# Reading a minibinder interface on a DUF3870 domain

A phenylalanine on one of the target's strands offers its flat aromatic ring to an approaching helix, with valines and an isoleucine nearby and polar side chains beyond. The target is a DUF3870 domain-containing protein from Staphylococcus felis, and the binder is a helical minibinder of 80 residues. All structures and outcomes here are computed predictions, assessed at the interface, and none is measured.

Target sequence: MRQEDQVYLIVVGFAHLPKGTPLYEVHKYIASVLKVNTNNHTIVDASFNYLLPLTNEFITTLIKNYKVTDGLEPISKIIEKHYVATEQKALIQSLNACFERYYEHCKKHKITFNH

Starting binder: SLFALESIALFEQLGKERPPGSFSEEELRVYKERLGELIRQLVRSEDPVEVRQLMKAIMIGIMVLGLSEEQVDEIFDEAN

Here is the predicted structure of the unmutated complex.
Amino acid sequence: MRQEDQVYLIVVGFAHLPKGTPLYEVHKYIASVLKVNTNNHTIVDASFNYLLPLTNEFITTLIKNYKVTDGLEPISKIIEKHYVATEQKALIQSLNACFERYYEHCKKHKITFNH
Amino acid sequence: SLFALESIALFEQLGKERPPGSFSEEELRVYKERLGELIRQLVRSEDPVEVRQLMKAIMIGIMVLGLSEEQVDEIFDEAN
Repeated sequence: MRQEDQVYLIVVGFAHLPKGTPLYEVHKYIASVLKVNTNNHTIVDASFNYLLPLTNEFITTLIKNYKVTDGLEPISKIIEKHYVATEQKALIQSLNACFERYYEHCKKHKITFNH
Repeated sequence: SLFALESIALFEQLGKERPPGSFSEEELRVYKERLGELIRQLVRSEDPVEVRQLMKAIMIGIMVLGLSEEQVDEIFDEAN
């Protein structure tokens, strides 16, 4: 009966990798998992399927605490500036999938965004 | 989290022993249930160390089991 304290949402997003990237040879796609606080819409933590833990940690530091309701554009510019890699656009696309899942959930459950 | 650490060990061992996509429907049912429980614990956790362990276990499980995007989406939707 005590489910009203559930404040977090876990979203997953995928994007296909371009051929010729090292990760493509292992998984064919990027998977991005975000934990989001639904009270303030911020990313609490993230996980990615990159091979090196350092890469996963670095990307997490770029996006942690970002407010998902601010949209993809500001975070995509941060990634474009700080993470120069062949699969950069695929990473952004996988995050877009996570954001769309979050928006869909909020709409379904009538969770309003603050401006 | 002991459950997260045990799950990491389990999935890492499966990855060594089995190719992705080699699991029977019954084997996958068991491992999908474990993934669901990991996600439910992740939803509830407020411990940053535990959150990290749970996220690691979930990612390794997804990769090792060779789950499709649709299968992963279903597990996440059900567990939230």

Each mutant is built on the current lead and compared with it, and its swaps carry forward only if it takes over. Swapped residues always belong to the binder.

## Mutant 1

Met63→Gln changes a helix 3 residue touching target His27, Tyr29 and Asn49. Asp73→Val removes a salt bridge from helix 4 to target Arg101. After these swaps, the binder shows a predicted gain in affinity over the start, and this mutant becomes the current lead.

Gln63 stays against His27, and Val73 against Arg101. The salt bridge appears dispensable, and an amide may suit the polar histidine, but neither swap can claim the gain alone.

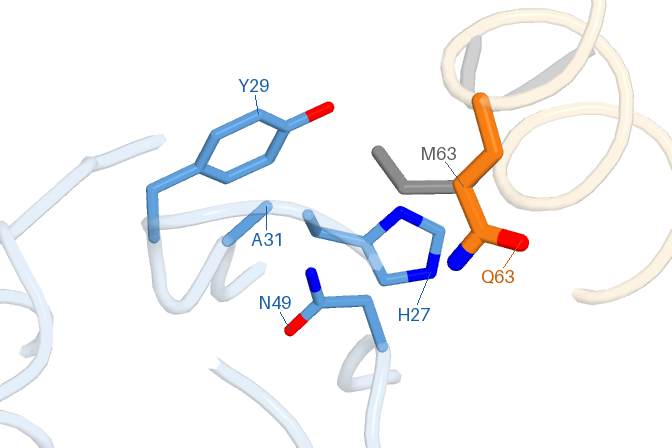
Met63→Gln beside target His27, Tyr29 and Asn49, with the old side chain gray, the new one orange and target residues blue. Here and below, any dashes link polar atoms that lie close in one sampled model; a bond that most other predictions lack is treated as absent in the text.

## Mutant 2

Glu46→Leu replaces a loop residue hydrogen-bonded to target Tyr8, and Gln63→Asp alters the contact with target His27. The pair is predicted to be strongly unfavorable for binding.

Leu46 still touches Tyr8 but cannot hydrogen-bond through its side chain. Asp63 gains a hydrogen bond to His27, which may not repay that loss or the cost of taking a charge out of water.

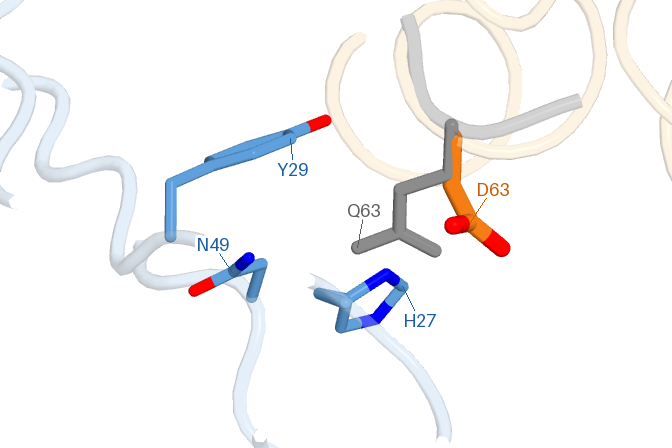
Gln63→Asp near target His27, Tyr29 and Asn49.

## Mutant 3

Glu46→Met again changes the partner of target Tyr8, while Phe76→Tyr alters a helix 4 ring resting on target Ile10, Val12 and Val33. Here's what the swaps do in the model: they lower affinity sharply.

Met46 moves to target Gln3. Tyr76 keeps the old contacts, but its hydroxyl may fit poorly among hydrocarbons. Binder Ile39 and Val43 also leave Ile10.

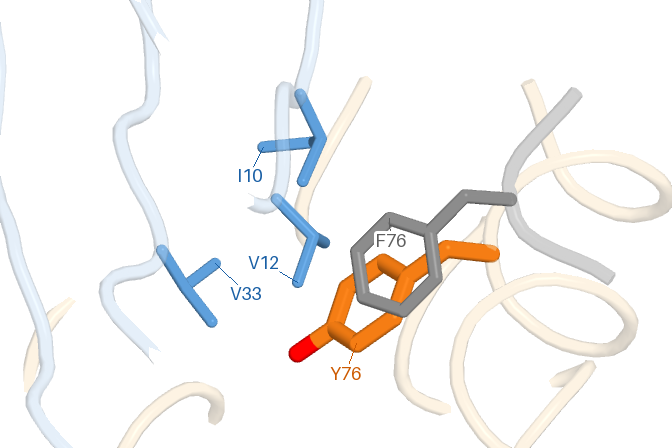
Phe76→Tyr with target Ile10, Val12 and Val33.

## Mutant 4

Ile62→Leu changes a helix 3 residue that only grazes target Tyr29, and Phe76→Leu replaces the ring over target Ile10, Val12 and Val33. For the modelled complex, this is an affinity-reducing change.

Leu62 makes only glancing contacts, and Leu76 no longer reaches Val33. A smaller side chain probably leaves this hydrophobic patch underfilled.

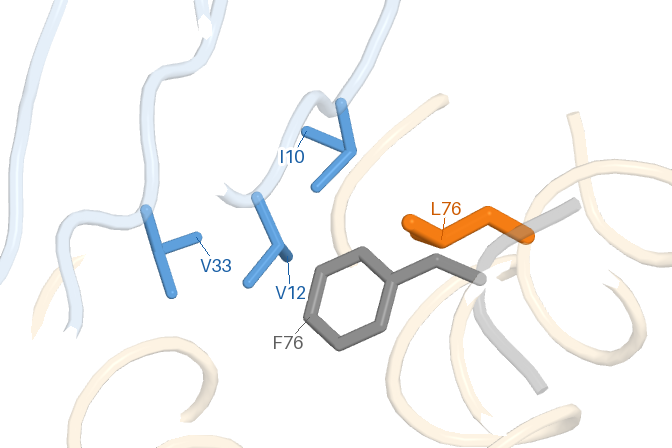
Phe76→Leu with target Ile10, Val12 and Val33.

## Mutant 5

Met55→Ala shortens a helix 3 residue lying across target Lys35, Asp45, Ala46 and Ser47. Gln71→Glu changes one with no steady partner. Once both are in the sequence, predicted affinity is much lower.

Ala55 just brushes Ser47, and binder Glu46 loses its hydrogen bond to target Tyr8. Glu71 remains out of contact, so lost packing at position 55 is the likelier cause.

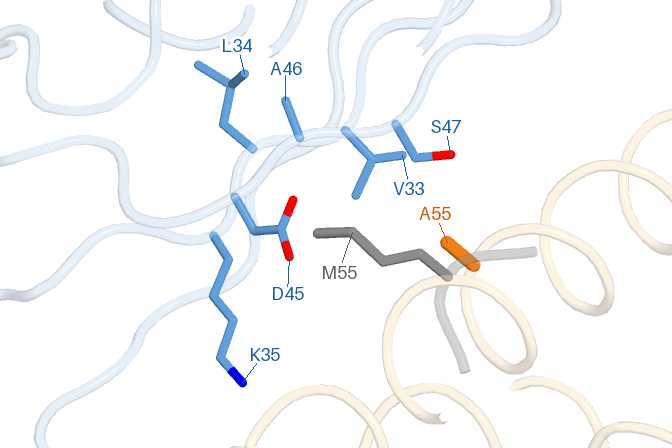
Met55→Ala near target Val33, Lys35 and Asp45 through Ser47.

## Mutant 6

Met55→Leu revisits the contact with target Lys35 and Asp45 through Ser47. Met59→Asp replaces a residue spanning target Ala31, Val33, Ser47, Phe48 and Asn49, and Glu69→Lys reverses a charge beside target Phe14. After these swaps, the binder shows a large predicted loss in affinity.

The binder shifts. Leu55 moves onto much of Met59's former surface, Asp59 hydrogen-bonds to target His27, and Lys69 adds target Tyr29. A short carboxylate is plausibly a poor substitute for methionine's broad nonpolar contact.

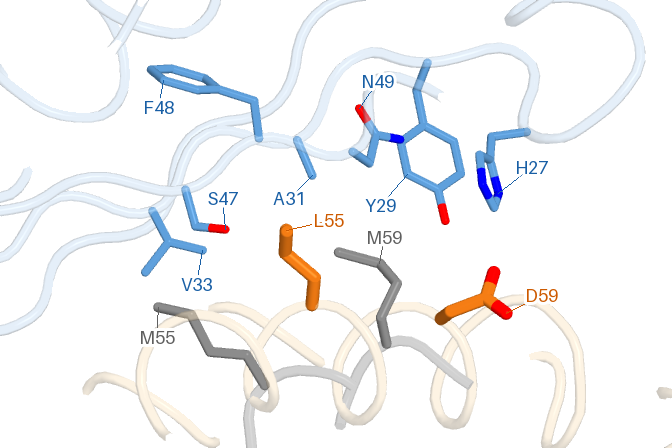
Met55→Leu and Met59→Asp near target His27, Val33 and Ser47 through Asn49, with the old binder laid onto the new pose.

## Mutant 7

Val43→Ile enlarges a helix 2 contact with target Ile10, Glu46→Lys changes the partner of target Tyr8, and Glu69→Ala trims a contact with target Phe14. The combination is expected to be highly unfavorable for binding.

Ile43 and Ala69 keep their partners, while Lys46 scarcely reaches Tyr8. The missing hydrogen bond is the most visible suspect.

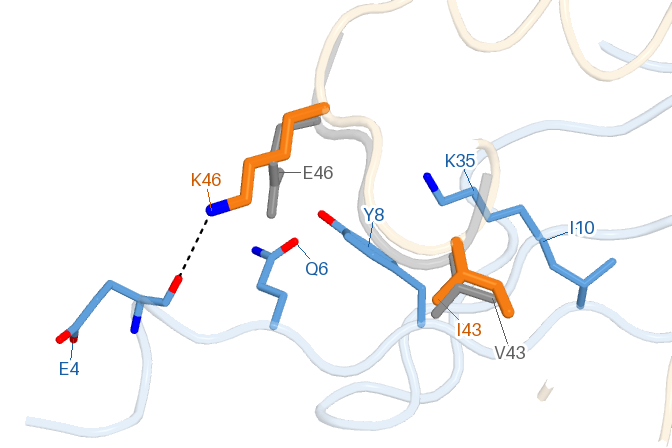
Val43→Ile and Glu46→Lys near target Tyr8, Ile10 and Lys35.

## Mutant 8

In helix 3, Pro48→Leu changes a residue with no lasting target contact, and Val51→Tyr enlarges one touching target Asp45. Here's what this does to predicted affinity: it lowers it greatly.

The binder cannot be placed reliably, so contacts offer no explanation. Tyrosine may be too bulky, or proline may help start the helix.

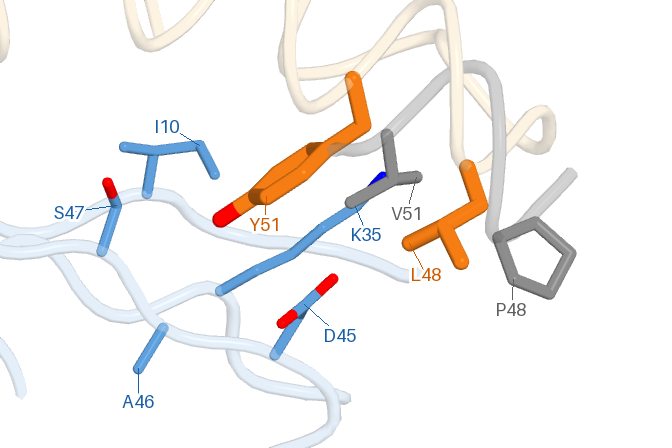
Val51→Tyr and Pro48→Leu near target Lys35 and Asp45 through Ser47.

## Mutant 9

Leu42→Ser changes a helix 2 residue that touches target Ile10 and makes a backbone hydrogen bond to target Lys35. Phe76→Trp enlarges the ring over target Ile10, Val12 and Val33. For the complex, this mutant is predicted to be strongly affinity-reducing.

No dependable binding arrangement emerges. Less hydrophobic cover at 42 and crowding at 76 are both possible causes.

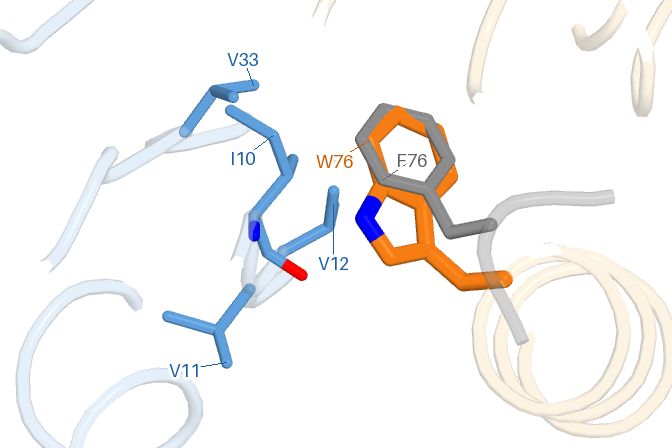
Phe76→Trp with target Ile10, Val11, Val12 and Val33.

## Mutant 10

Glu46→Ile and Glu69→Leu change the contacts with target Tyr8 and Phe14, respectively. Met59→Ser shortens the residue spanning target Ala31, Val33 and Ser47 through Asn49. Once these are in place, computed affinity is far lower.

Leu69 touches Phe14 and target Tyr29, but Ile46 only skims Tyr8, and Ser59 keeps just faint contact with Ser47 and Asn49. Serine, like aspartate, seems unable to cover methionine's surface.

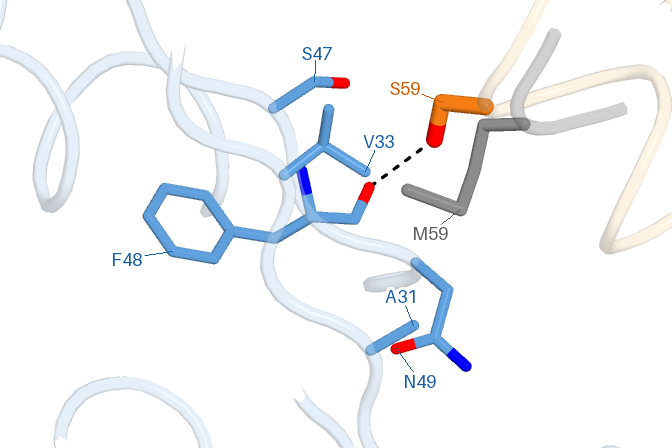
Met59→Ser near target Ala31, Val33 and Ser47 through Asn49.

## Mutant 11

Glu46→Phe changes the partner of target Tyr8, and Phe76→Ile the ring over target Ile10, Val12 and Val33. Asn80→Tyr replaces the last residue, which touches target Leu9 and hydrogen-bonds to Ile10's backbone. After these swaps, the binder shows a predicted loss in affinity.

Tyr80 preserves both interactions. Phe46 meets Tyr8 without a hydrogen bond and Ile76 retains only Val12, either of which could explain the decline.

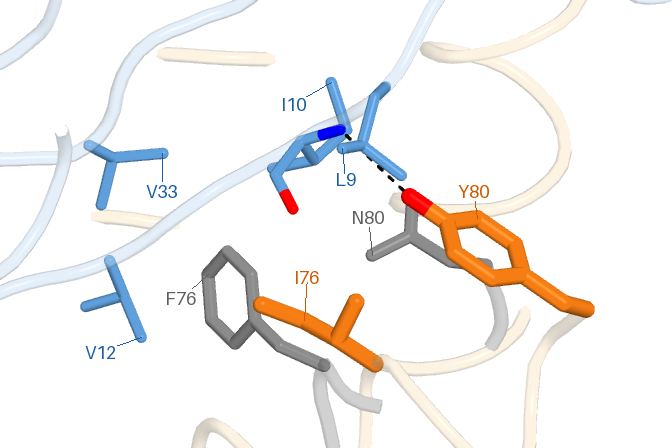
Asn80→Tyr and Phe76→Ile with target Leu9, Ile10, Val12 and Val33.

## Mutant 12

Val51→Asn changes the contact with target Asp45, and Val72→Tyr enlarges a helix 4 residue against target Val12 and Phe14. Together they are predicted to be very unfavorable for binding.

Asn51 hydrogen-bonds to target Lys35, and Tyr72 extends to target Ala31 and Val33. However, binder Met59 loses Ala31, and binder Ile39 loses target Ile10. The ring may displace existing packing, so new contacts need not mean a better fit.

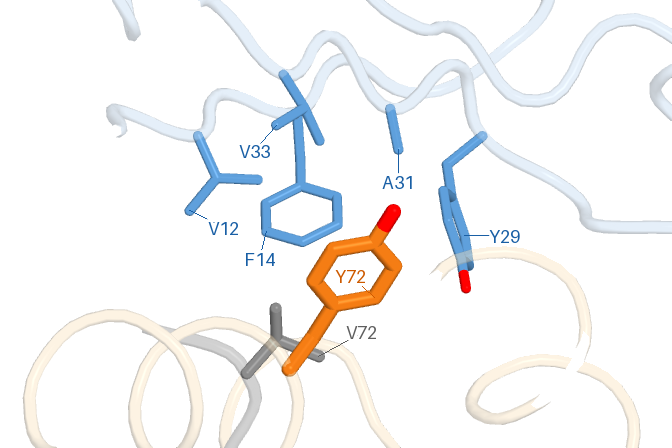
Val72→Tyr among target Val12, Phe14, Ala31 and Val33.

## Mutant 13

Glu46→Val changes the partner of target Tyr8, and Asn80→Asp puts a charge on the side chain beside target Leu9 and Ile10. Here's what the pair does in the prediction: it cuts affinity steeply.

Val46 still touches Tyr8 and Asp80 grazes Leu9, but the hydrogen bonds to Tyr8 and to Ile10's backbone both disappear. Those polar links probably help hold the binder in place.

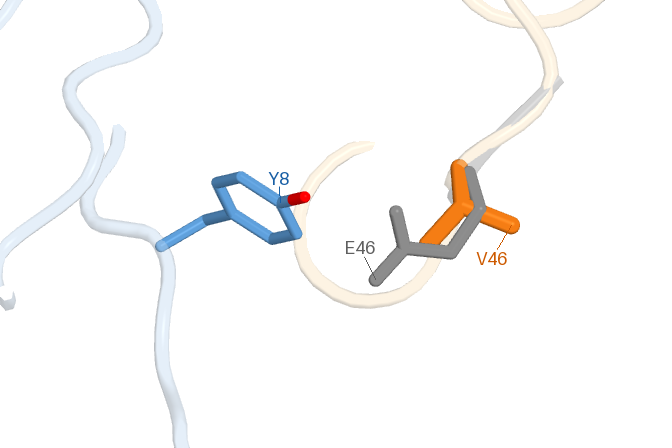
Glu46→Val beside target Tyr8.

## Mutant 14

Gly36→Ala in helix 2 and Ile58→Val in helix 3 change residues without steady target contacts. Met55→Leu changes the one across target Lys35 and Asp45 through Ser47. For the modelled complex, this is an affinity-enhancing change, and all three swaps enter the current lead.

Leu55 trades Lys35 for target Val33. Binder Ile62 now reaches target Phe14, and binder Phe76 adds target Val11. Ala36 and Val58 remain out of contact but may steady or reseat their helices, so the credit cannot be assigned. Leu55 also appears in mutant 6, suggesting that the accompanying swaps matter.

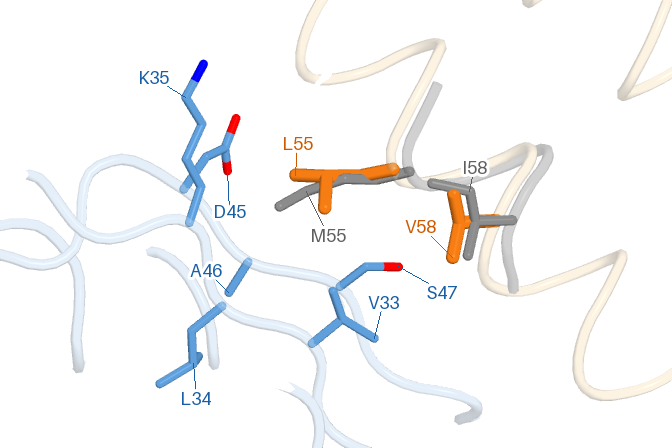
Met55→Leu and Ile58→Val near target Val33, Lys35 and Asp45 through Ser47.

## Mutant 15

Ile62→Thr and Glu69→Gln alter contacts with target Phe14, and Phe76→Trp enlarges the ring over target Ile10 through Val12 and Val33. Once these are in the sequence, expected affinity is much lower.

The binder's placement becomes too uncertain to read. Both Trp76 mutants behave this way, hinting that the ring is too large, although it is never tried alone.

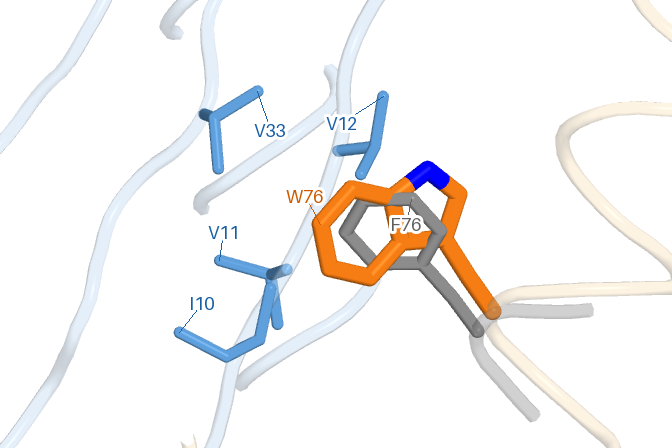
Phe76→Trp against target Ile10, Val11, Val12 and Val33.

## Mutant 16

Glu46→Lys changes the partner of target Tyr8, while Ile62→Ala and Glu69→Lys alter residues touching target Phe14. After these swaps, the binder shows a large predicted loss in affinity.

Lys69 keeps Phe14, adds target Tyr29 and hydrogen-bonds to target His16. Those gains apparently cannot offset Ala62 losing contact and Lys46 touching Tyr8 without a hydrogen bond.

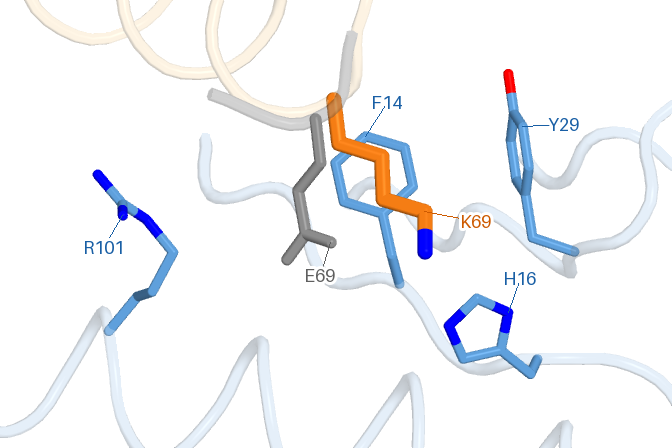
Glu69→Lys near target Phe14, His16, Tyr29 and Arg101.

## Mutant 17

Ser45→Asp changes a loop residue with a backbone hydrogen bond to target Lys35. Met59→Phe replaces the residue spanning target Ala31, Val33 and Ser47 through Asn49, and Asn80→Phe one hydrogen-bonded to target Gln6 and Ile10. The set is predicted to be strongly unfavorable for binding.

The binder repositions, and those hydrogen bonds vanish. Phe59 touches only target His27 and Asn49, suggesting that a rigid ring cannot follow the surface as methionine does.

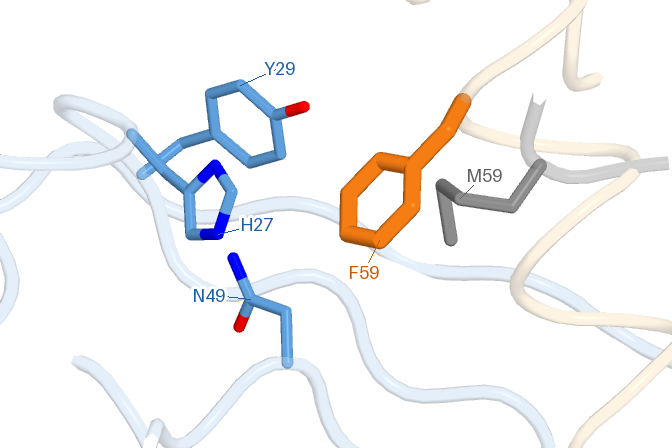
Met59→Phe near target His27, Tyr29 and Asn49, with the old binder laid onto the new pose.

## Mutant 18

Ser45→Asn and Glu46→Asp change the loop residues hydrogen-bonded to target Lys35 and Tyr8, respectively. Here's what they do to this binder: they lower its predicted affinity.

Neither new residue holds a steady contact, and the binder slides, pulling its Ile39 and Leu42 off target Ile10. Aspartate keeps the charge but may lack glutamate's reach.

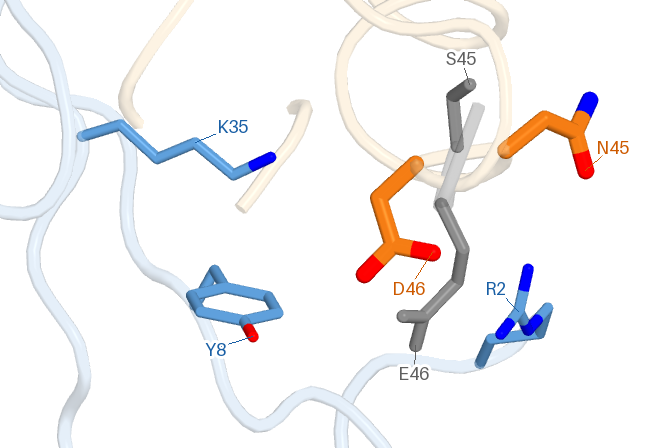
Glu46→Asp and Ser45→Asn near target Arg2, Tyr8 and Lys35, with the old binder laid onto the new pose.

## The resulting design

The best design is mutant 14, carrying Gly36→Ala, Met55→Leu, Ile58→Val, Met63→Gln and Asp73→Val. Its interface is confidently modelled, and its predicted binding is far better than the starting binder's.

Final binder: SLFALESIALFEQLGKERPPGSFSEEELRVYKERLAELIRQLVRSEDPVEVRQLLKAVMIGIQVLGLSEEQVVEIFDEAN

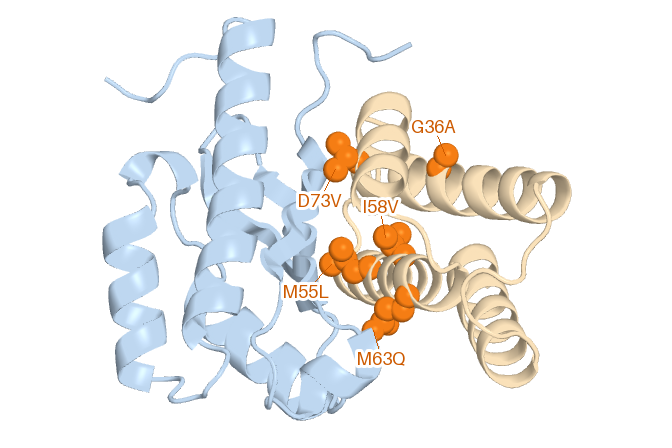
The whole final complex, with the target pale blue, the binder pale orange and side chains that differ from the start as orange spheres.

## What this target wants

The predictions favor closely fitted hydrophobic cover over the target's strands. Binder Phe76 covers target Ile10 through Val12 and Val33, with binder Ile39 and Leu42 also on Ile10. Compact Val72 and Ile62 meet target Phe14, alongside Glu69. Binder Leu55 and flexible Met59 cover target Val33 and the stretch from Asp45 to Asn49, with small Val51 beside them.

Around this core, the predictions favor well-placed hydrogen bonds: binder Glu46 to target Tyr8, binder Gln63 to target His27, binder Asn80 to target Ile10's backbone, and backbone links from binder Leu42 and Ser45 to target Lys35. A salt bridge to target Arg101 appears optional.

They argue against replacing Glu46, Met59 or Phe76, shrinking positions 55 or 62 to alanine, and putting bulky rings at 51 or 72. Because every mutant combines swaps, these preferences for individual positions remain inferences.